Student: Which surface of the target, an amidohydrolase-related domain-containing protein, does this 71-residue minibinder cover? I have these two sequences to work from.
Target sequence: MIIDTHIHFYDTEREQGVPWPSPESGSIYQPSMPDRYKALAEPKGVTGVIVVEASPWLEDNQWILDLAKDEPMVKGFVGNLDPADENFESNLNRFAENPLFRGIRVNTRGPNSYGSRSLDDCAKMLMERNLSMDLMVRPEELSELAGFVRGHSSLRLVVNHTALVLVDGKTPDPVWMEGINELAECLNVYCKLSGMVECTAKQPAPTDVNYYRPTIDALVEALGNDRLLYSSNWTPCELYGEYTLTLNIVREYFKDTGEEVLEKILWKNSKEAYHWEVRNQ
Starting binder sequence: MDEEDIKRIIELAEEFRDSKDSPERKEILEELKKLLKKNGVPVVGDLSENNRNAEVVVLPFDGKVKVVIMY

Backbone model:
């Protein structure tokens, strides 16, 4: 079983259009629906996904939940809601009625900065509803994030895309390494092993796992084997390399760690991070 | 090439990230795109006004920088 914990679905040809991607985004500006994803991923052993919403349109949260109704590959959905929105709680309650809704991704800038009432209230509401928080943060933010997480130790928090660290085949940025080590002291923190093909110092992304090894070594040292998740960031990862590269990096890195560790990275940890449930059919 | 231009690109990426619905958002984006084009900086992804939920990441690349739009 393999769960890809970070993918995006959208239909550029639907009647209302899409707010992202734009036509200028190149090859990812096309219908990006379950059938296209399955053609890439199922032959490689992927059996489920967590969908992450990147659309700013409120109703695209419902559009994904409706799509997922008849798509058992979708194990969970991470929505997009703004904690500072006056209707935040009512919108959260609305989408959380669906058992596929497993959390939201939030922005930690402006009115939702660390220490803000809106972000703190959001964290409490998510924890109370057994929901997770996804964050896409930069290396220099990790120490401040650790402070936030210490105040919300019962919230499951998922750092997206290795915190956007530069991948250059060498020892990672010291600021990032210090921040990851500090953050790892919080046991409720998970990290997605994605964003790596996008953040390379070479284009197209190198296919040799050793190029990514210093970054993954640092994450394993800090977080261990229980708090790391496979994810691809489909479709945007396709702008940098083949979809299968994202899976090959993780499988090759962990191939000699034994089946127990590999199962943790590829699916079991995601169940702990998101509390997703097996779907029939 | 230009350290001054690289510093300005980084600054504009930060301003764009923070601009949300401000009237300055379009101007920030246009100035950023102009500098990226001037300096031959690779941009991969959707650098548009609607990127409020994406990160604009400026990374070392080929002696200069590249811009990554992360989702």
């Amino acid at each position: 079983m393999i769960i890809d914990t970070h993918i995006h679905f959208y239909d550029t040809e639907r009647e209302q259009g899409v707010p992202w991607p734009s036509p200028e985004s190149g090859s990812i500006y096309q219908p990006s629906m379950p059938d296209r994803y399955k053609a890439l991923a199922e032959p490689k052993g992927v059996t489920g996904v967590i969908v992450v919403e990147a659309s700013p349109w409120l109703e695209d949260n419902q559009w994904i939940l409706d799509l997922a109704k008849d798509e058992p590959m979708v194990k969970g959905f991470v929505g997009n809601l703004d904690p500072a929105d006056e209707n935040f709680e009512s919108n959260l309650n609305r989408f959380a009625e669906n058992p596929l809704f497993r959390g939201i991704r939030v922005n930690t800038r402006g009115p939702n900065s660390y220490g803000s009432r809106s972000l703190d209230d959001c964290a409490k509401m998510l924890m109370e509803r057994n929901l997770s928080m996804d964050l896409m943060v930069r290396p220099e933010e990790l120490s401040e994030l650790a402070g936030f997480v210490r105040g919300h130790s019962s919230l499951r928090l998922v750092v997206n895309h290795t915190a956007l660290v530069l991948v250059d085949g060498k020892t990672p940025d010291p600021v990032w390494m210090e921040g990851i080590n500090e953050l790892a002291e919080c046991l409720n923190v998970y990290c997605k092993l994605s964003g790596m093909v996008e953040c390379t110092a070479k284009q197209p992304a190198p296919t040799d796992v050793n190029y990514y090894r210093p970054t993954i070594d640092a994450l394993v040292e800090a977080l261990g084997n229980d708090r790391l998740l496979y994810s691809s960031n489909w479709t945007p990862c396709e702008l940098y390399g083949e979809y299968t590269l994202t899976l090959n990096i993780v499988r090759e890195y962990f191939k000699d760690t034994g089946e127990e560790v590999l199962e943790k990275i590829l699916w079991k940890n995601s169940k702990e991070a998101y509390h997703w449930e097996v779907r029939n059919q | 090439m230009d350290e001054e231009d690289i510093k300005r690109i980084i600054e504009l990426a930060e301003e764009f990230r923070d601009s949300k619905d401000s009237p300055e958002r379009k101007e920030i984006l246009e100035e950023l795109k102009k500098l990226l084009k001037k300096n031959g900086v690779p941009v991969v992804g959707d650098l548009s006004e609607n990127n409020r939920n994406a990160e604009v990441v400026v990374l070392p690349f080929d002696g200069k920088v590249k811009v990554v739009i992360m989702y």

Tutor: It covers a face built mostly from loops. In the middle lies a greasy patch with target Met136, Leu164, Leu166 and Cys199. Around it are charged and polar groups: target Arg109 and Arg138 on one side, Glu24 and Ser22 on another, and Glu198, Thr200 and Tyr240 along a third. Target His8, Trp20 and Pro236 form a pocket near the binder's C-terminus. The binder brings helix 1, two strands and the loops between them. None of this comes from experiment: the structures and the binding effects are all computational predictions.

Student: Let me start on strand 1. Phe61 of the binder lies against target Ala201, Lys202 and Gln203. What does F61I do?

Tutor: It is predicted to strengthen binding, so F61I joins the baseline. Ile61 gives up Lys202 and Gln203, and touches target Leu166 and Ala201 instead. My inference is that a compact, greasy side chain suits these nonpolar neighbours better than a broad aromatic ring beside polar ones.

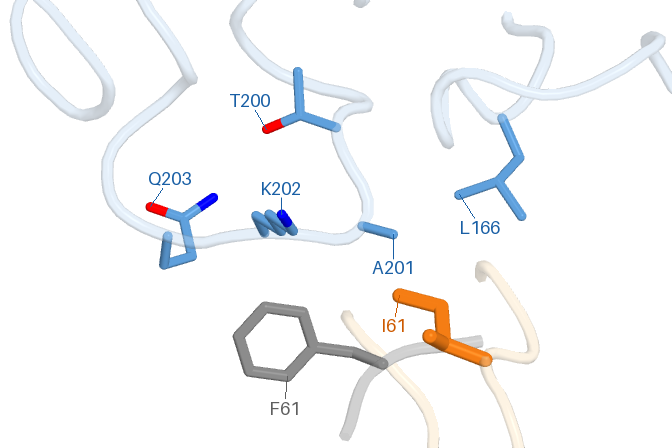
F61I, with the old side chain in gray, the new one in orange and target residues including Leu166, Ala201 and Gln203 in blue. Here and below, any dashes link polar atoms that lie close in one sampled model; the text counts only contacts that most of the models share.

Student: Nearby on the same strand, Leu59 touches target Leu166 and Cys199. What if it becomes histidine, L59H?

Tutor: The mutation is predicted to be neutral, and the baseline stays put. His59 still reaches Leu166 and Cys199, adds target Val165, and its side chain hydrogen-bonds to the backbone of target Leu164. Perhaps the new polar contact makes up for a less greasy side chain.

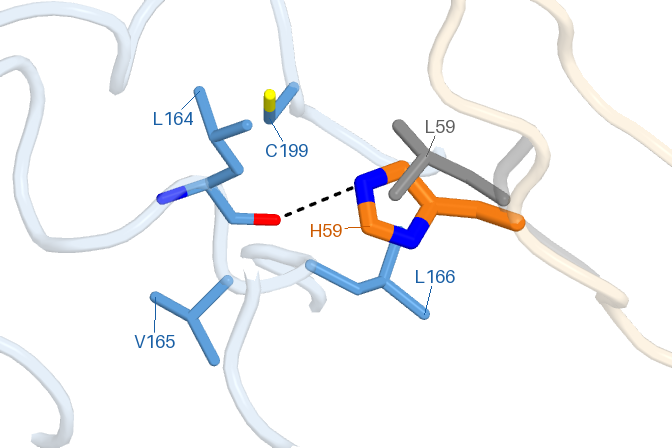
L59H beside target Leu164, Val165, Leu166 and Cys199.

Student: On helix 1, Arg17 sits close to target Arg109 and Arg138, which carry the same charge, though it also pairs with target Glu141 in the starting design. How does R17H fare?

Tutor: There is no real change in predicted affinity, so R17H is not carried forward. His17 keeps contact with Arg109 but not Arg138, while binder Glu55 now touches Arg138. Less repulsion between like charges may be offset by the smaller contact.

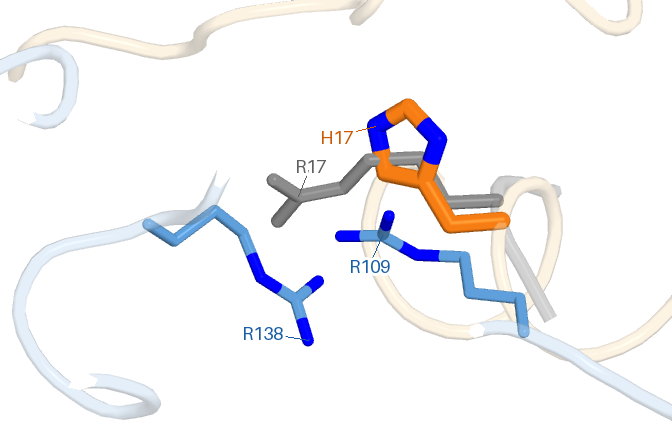
R17H next to target Arg109 and Arg138.

Student: Suppose that same change comes with two others, as R17H+N53E+E55D. Binder Asn53, in a loop, touches target Ala54 and hydrogen-bonds to Asn80. Binder Glu55, on strand 1, pairs with target Arg109 and touches Met136 and Leu164.

Tutor: This variant comes out level with the baseline, which stands. The binder's Glu53 keeps the Asn80 bond and gains target Ser55 and Pro56, but sits near the target's own Glu53, a like charge. Asp55 loses the Arg109 salt bridge and most of its contact, plausibly because it is shorter. Which changes balance which cannot be told from the triple.

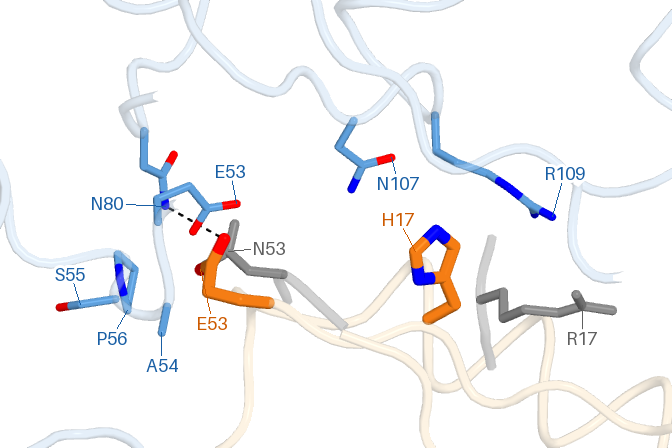
N53E and R17H, with target residues including Glu53, Ala54, Asn80 and Arg109.

Student: What about Asp62, in the loop between the two strands? D62E keeps the charge and lengthens the side chain.

Tutor: Predicted binding is unaffected, and the baseline remains as it was. Neither Asp62 nor Glu62 has a steady contact with the target, which probably explains the indifference.

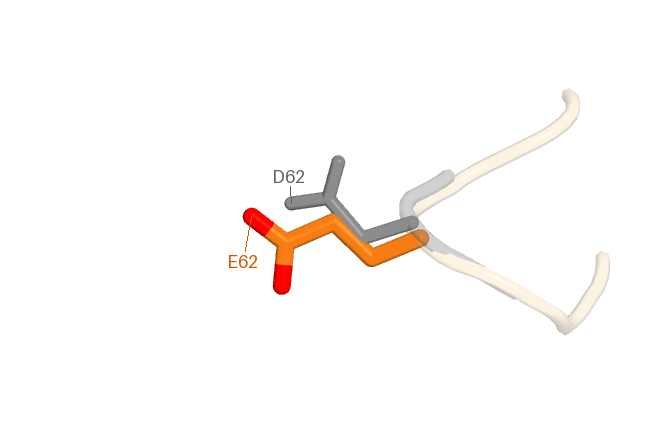
D62E, where no target residue is close enough to be drawn.

Student: Now three at once: E14D+K20R+D46L. Glu14 is on helix 1 near target Glu140, Lys20 pairs with target Asp82 from a loop, and Asp46 is a loop residue against target Ser22.

Tutor: The combination is predicted to weaken binding, so none of it is kept. Asp14 pairs with target Arg138, and Arg20 keeps its Asp82 partner while touching Pro111. Leu46 turns to target Trp20 and Ile28. Meanwhile binder Tyr71 loses backbone hydrogen bonds to target His8 and Arg105, along with its contact with Pro236. Those losses may account for the drop, but the trial does not say which mutation causes them.

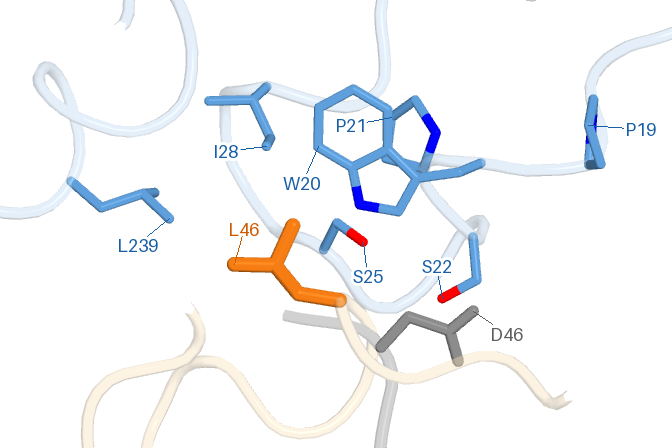
D46L near target Trp20, Ser22, Ser25 and Ile28.

Student: Next is N53Q+E55D+Y71F. Tyr71, at the C-terminal end, touches target His8, Trp20 and Pro236, and its backbone bonds to His6, His8 and Arg105.

Tutor: Predicted affinity decreases, and the baseline holds. Gln53 gains target Pro56 but loses the Asn80 hydrogen bond. Asp55 swaps its salt bridge from Arg109 to Arg138 and loses Met136 and Leu164. Phe71 keeps its three side-chain neighbours, with a backbone bond to His161 replacing the one to His8. The shorter Asp55 giving up greasy contact is a possible reason, though the three changes are not separated.

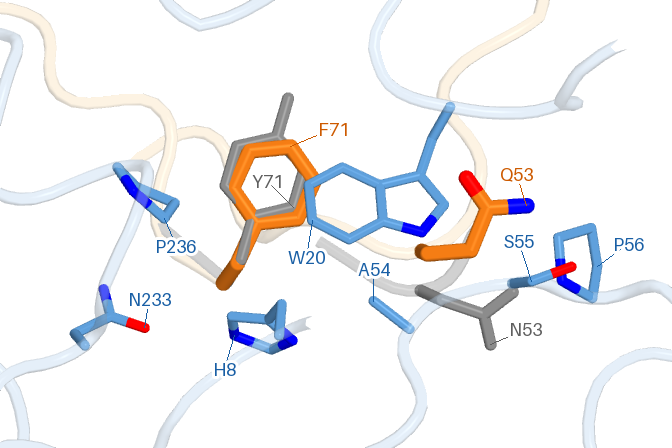
Y71F and N53Q, with target residues including His8, Trp20, Ala54 and Pro236.

Student: How about K20N+L59H+M70Q? Met70, on strand 2, lies over target Met136, His161, Leu164, Gly195 and Glu198.

Tutor: The prediction calls it neutral; nothing is carried over. Asn20 loses the salt bridge with target Asp82. His59 again bonds to the backbone of Leu164. Gln70 loses only Gly195 and gains a hydrogen bond to target Asn233. These gains may offset the losses, but the individual shares are unknown.

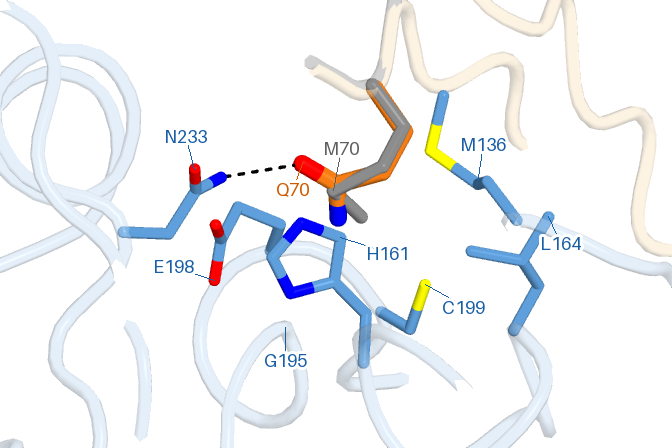
M70Q among target residues including Met136, His161, Leu164 and Asn233.

Student: And L59I+P60V+M70R? Pro60 sits between Leu59 and Ile61 on strand 1, only lightly in contact with target Leu166.

Tutor: This one is strongly deleterious in the prediction, a large drop, and is set aside. The model no longer places the binder reliably, so there are no new contacts to interpret. One inference is that a positive charge at position 70 fits poorly in a largely greasy patch, but the other two mutations could also contribute.

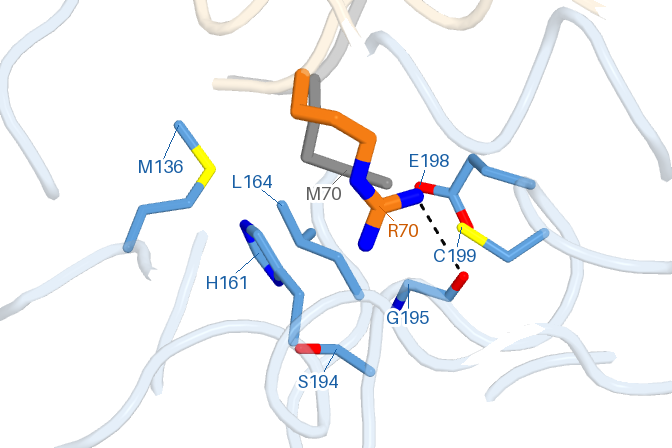
M70R at the patch containing target Met136, His161, Leu164 and Glu198.

Student: Consider R17Q+V68D+Y71W. Val68, on strand 2, touches target Glu198 and Tyr240.

Tutor: It comes out behind in the prediction, and the baseline is unchanged. Gln17 touches target Arg109 but not Arg138. Asp68 hydrogen-bonds to Tyr240 but loses Glu198, and Trp71 adds Ala54 while its backbone loses Arg105. An acid near target Glu198 is a plausible problem, though no single mutation can be blamed.

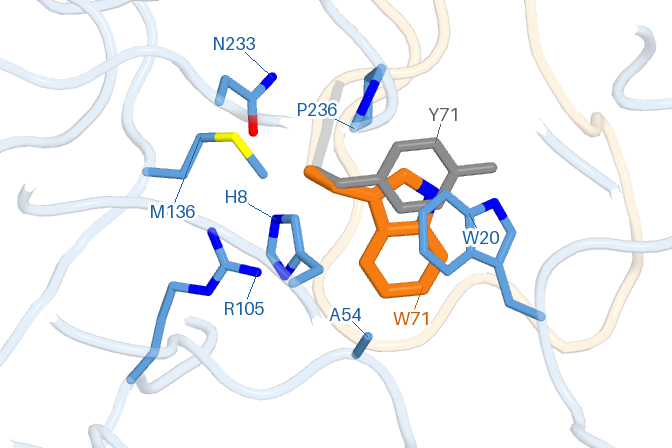
Y71W near target residues including His8, Trp20, Ala54 and Pro236.

Student: What if Tyr71 alone becomes proline, Y71P?

Tutor: That is predicted to be neutral, so tyrosine stays in the baseline. Pro71 still touches target His8, Trp20 and Pro236 and keeps the backbone bond to Arg105, but not those to His6 and His8. Binder Asn51 and Asp46 now touch Trp20, which may compensate.

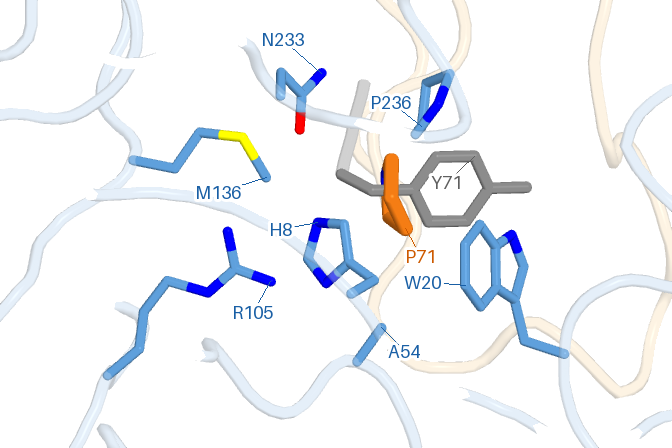
Y71P at target His8, Trp20, Arg105 and Pro236.

Student: Back to the loop facing target Ser22: what does D46T do by itself?

Tutor: It is predicted to be deleterious, and Asp46 stays. Thr46 trades its contact with target Ser22 for a hydrogen bond to Ser25, and binder Val44 gains Tyr240. The contacts do not explain the loss.

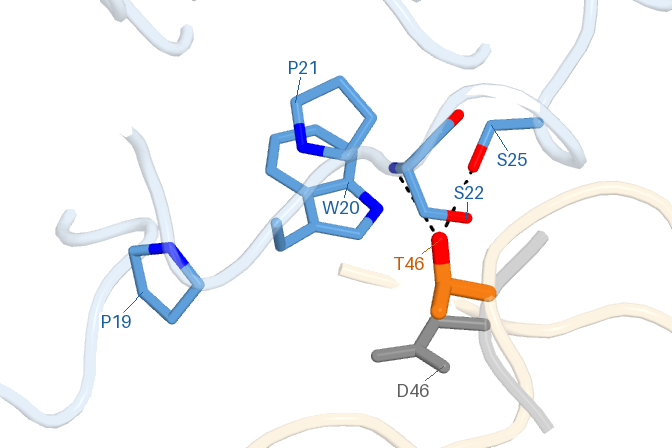
D46T near target Trp20, Ser22 and Ser25.

Student: Could Asn53 carry a long, positive side chain instead, as in N53R?

Tutor: It could, with predicted binding about the same, so the baseline does not move. Arg53 keeps target Ala54 and Asn80, adds Val106, and its side chain hydrogen-bonds to the backbone of Arg105. It also sits near the like charge of Arg105, which may cancel the gain.

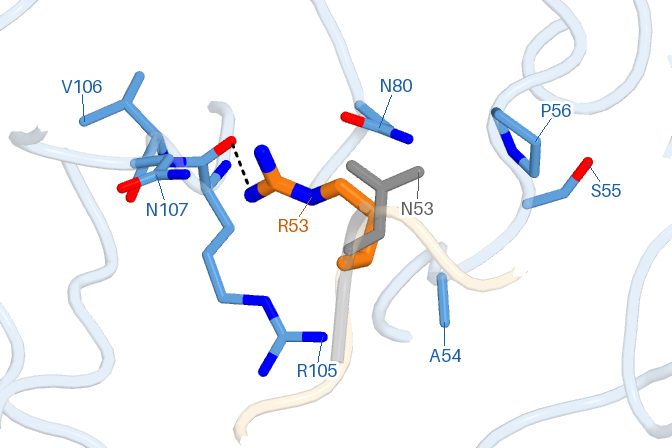
N53R with target residues including Ala54, Asn80, Arg105 and Val106.

Student: Then G45Y+L59I+M70L, where Gly45 is a loop residue at the edge, near target Glu24 and Ser25?

Tutor: The variant is predicted to weaken binding and is dropped. Tyr45 makes only slight contact. Ile59 keeps target Leu166 and Cys199 and adds Ala201, but Leu70 loses Met136 and Gly195. Elsewhere, binder Arg17 loses Arg109 and Lys20 loses its salt bridge with Asp82. Leucine may fill the patch less well than methionine, though the triple cannot prove it.

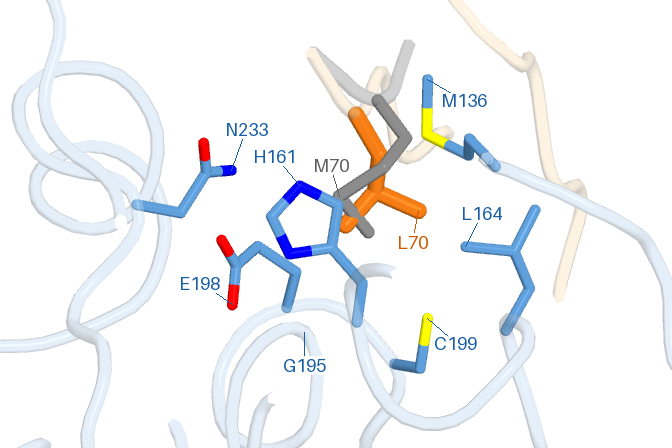
M70L among target residues including Met136, His161, Leu164 and Glu198.

Student: Try R52Y+N53Q+E55L. Arg52 is a loop residue with slight contact to target Asn107.

Tutor: Predicted affinity increases, and all three mutations join F61I in the baseline. Tyr52 has no steady contact. Gln53 touches target Ala54 and Pro56 but loses the Asn80 bond. Leu55 gives up the Arg109 salt bridge and Leu164, yet holds Met136 and Arg138. A greasy side chain beside Met136 is a reasonable explanation, but the credit belongs to the set.

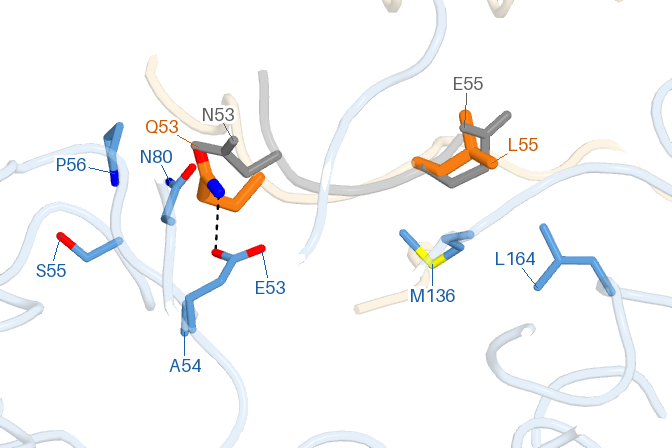
N53Q and E55L, with target residues including Ala54, Pro56, Met136 and Leu164.

Student: On this new baseline, strand 2 has Val67, which only grazes target Tyr240. What does V67M do?

Tutor: It is predicted to weaken binding, so valine remains. Met67 has no steady target contact, while binder Val44 and Asp46 actually gain hydrogen bonds to target Tyr240 and Ser22. The contacts leave the result unexplained.

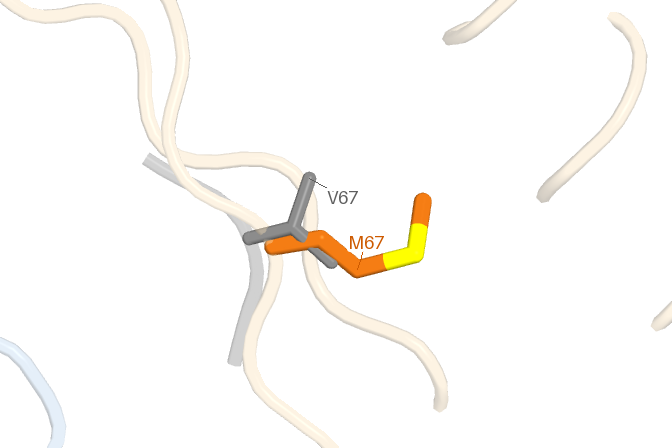
V67M, where no target residue is close enough to be drawn.

Student: And S48N+L59H+Y71P? Ser48 is a loop residue with no steady contact.

Tutor: Predicted affinity decreases, and the baseline stands. Asn48's side chain bonds to the backbone of target Pro19, and His59's to that of Leu164. Pro71 loses target His8 and the backbone bond to His6, while binder Met70 loses Gly195. Those losses may outweigh the gains. L59H and Y71P are each neutral alone on the earlier baseline, so the cause stays open.

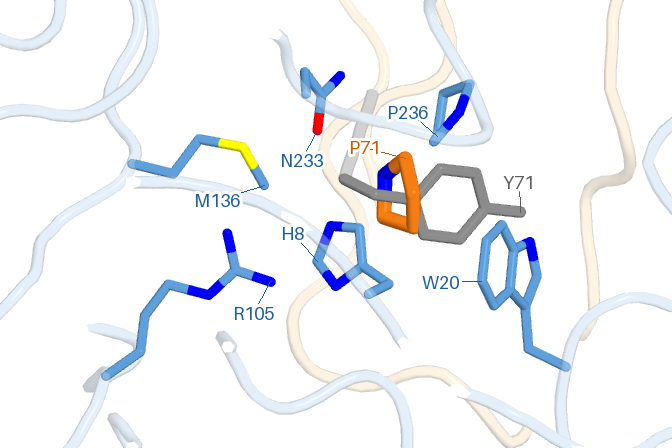
Y71P near target residues including His8, Trp20, Arg105 and Pro236.

Student: So which design is best overall?

Tutor: It is the starting binder with F61I+R52Y+N53Q+E55L, predicted to bind better than the start.
Final binder sequence: MDEEDIKRIIELAEEFRDSKDSPERKEILEELKKLLKKNGVPVVGDLSENNYQALVVVLPIDGKVKVVIMY

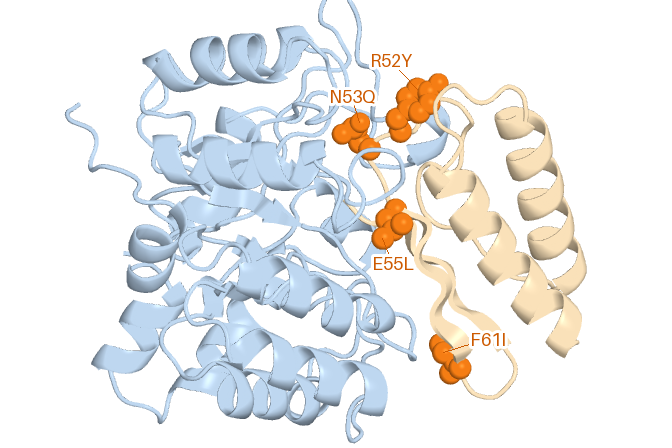
The whole final complex, with the target in pale blue, the binder in pale orange and the side chains that differ from the start as orange spheres.

Student: What does this target want from a binder, then?

Tutor: The predictions favor a greasy core on the strands. Isoleucine at 61 is the clearest lesson, since it is tested alone. Leucine at 55 looks promising beside target Met136, but only as part of a set. Position 59 accepts leucine or, by itself, histidine. Methionine at 70 is the safe choice: glutamine is tolerated in one combination, while sets containing leucine or arginine fall behind, the arginine one badly.

Around that core, keep Asp46, because threonine alone is predicted to hurt and leucine does no better in company. Keep Val67 too, even though the contacts don't say why. Lys66 is worth retaining for its side-chain hydrogen bonds to the backbone of target Glu198 and Thr200. Position 53 is flexible, and tyrosine at 71 fits the His8, Trp20 and Pro236 pocket, with proline tolerated alone. Position 17 accepts histidine near the target's arginines. Be wary of an acid at 68 and of charge in the greasy patch, remembering that both warnings come from combined mutations.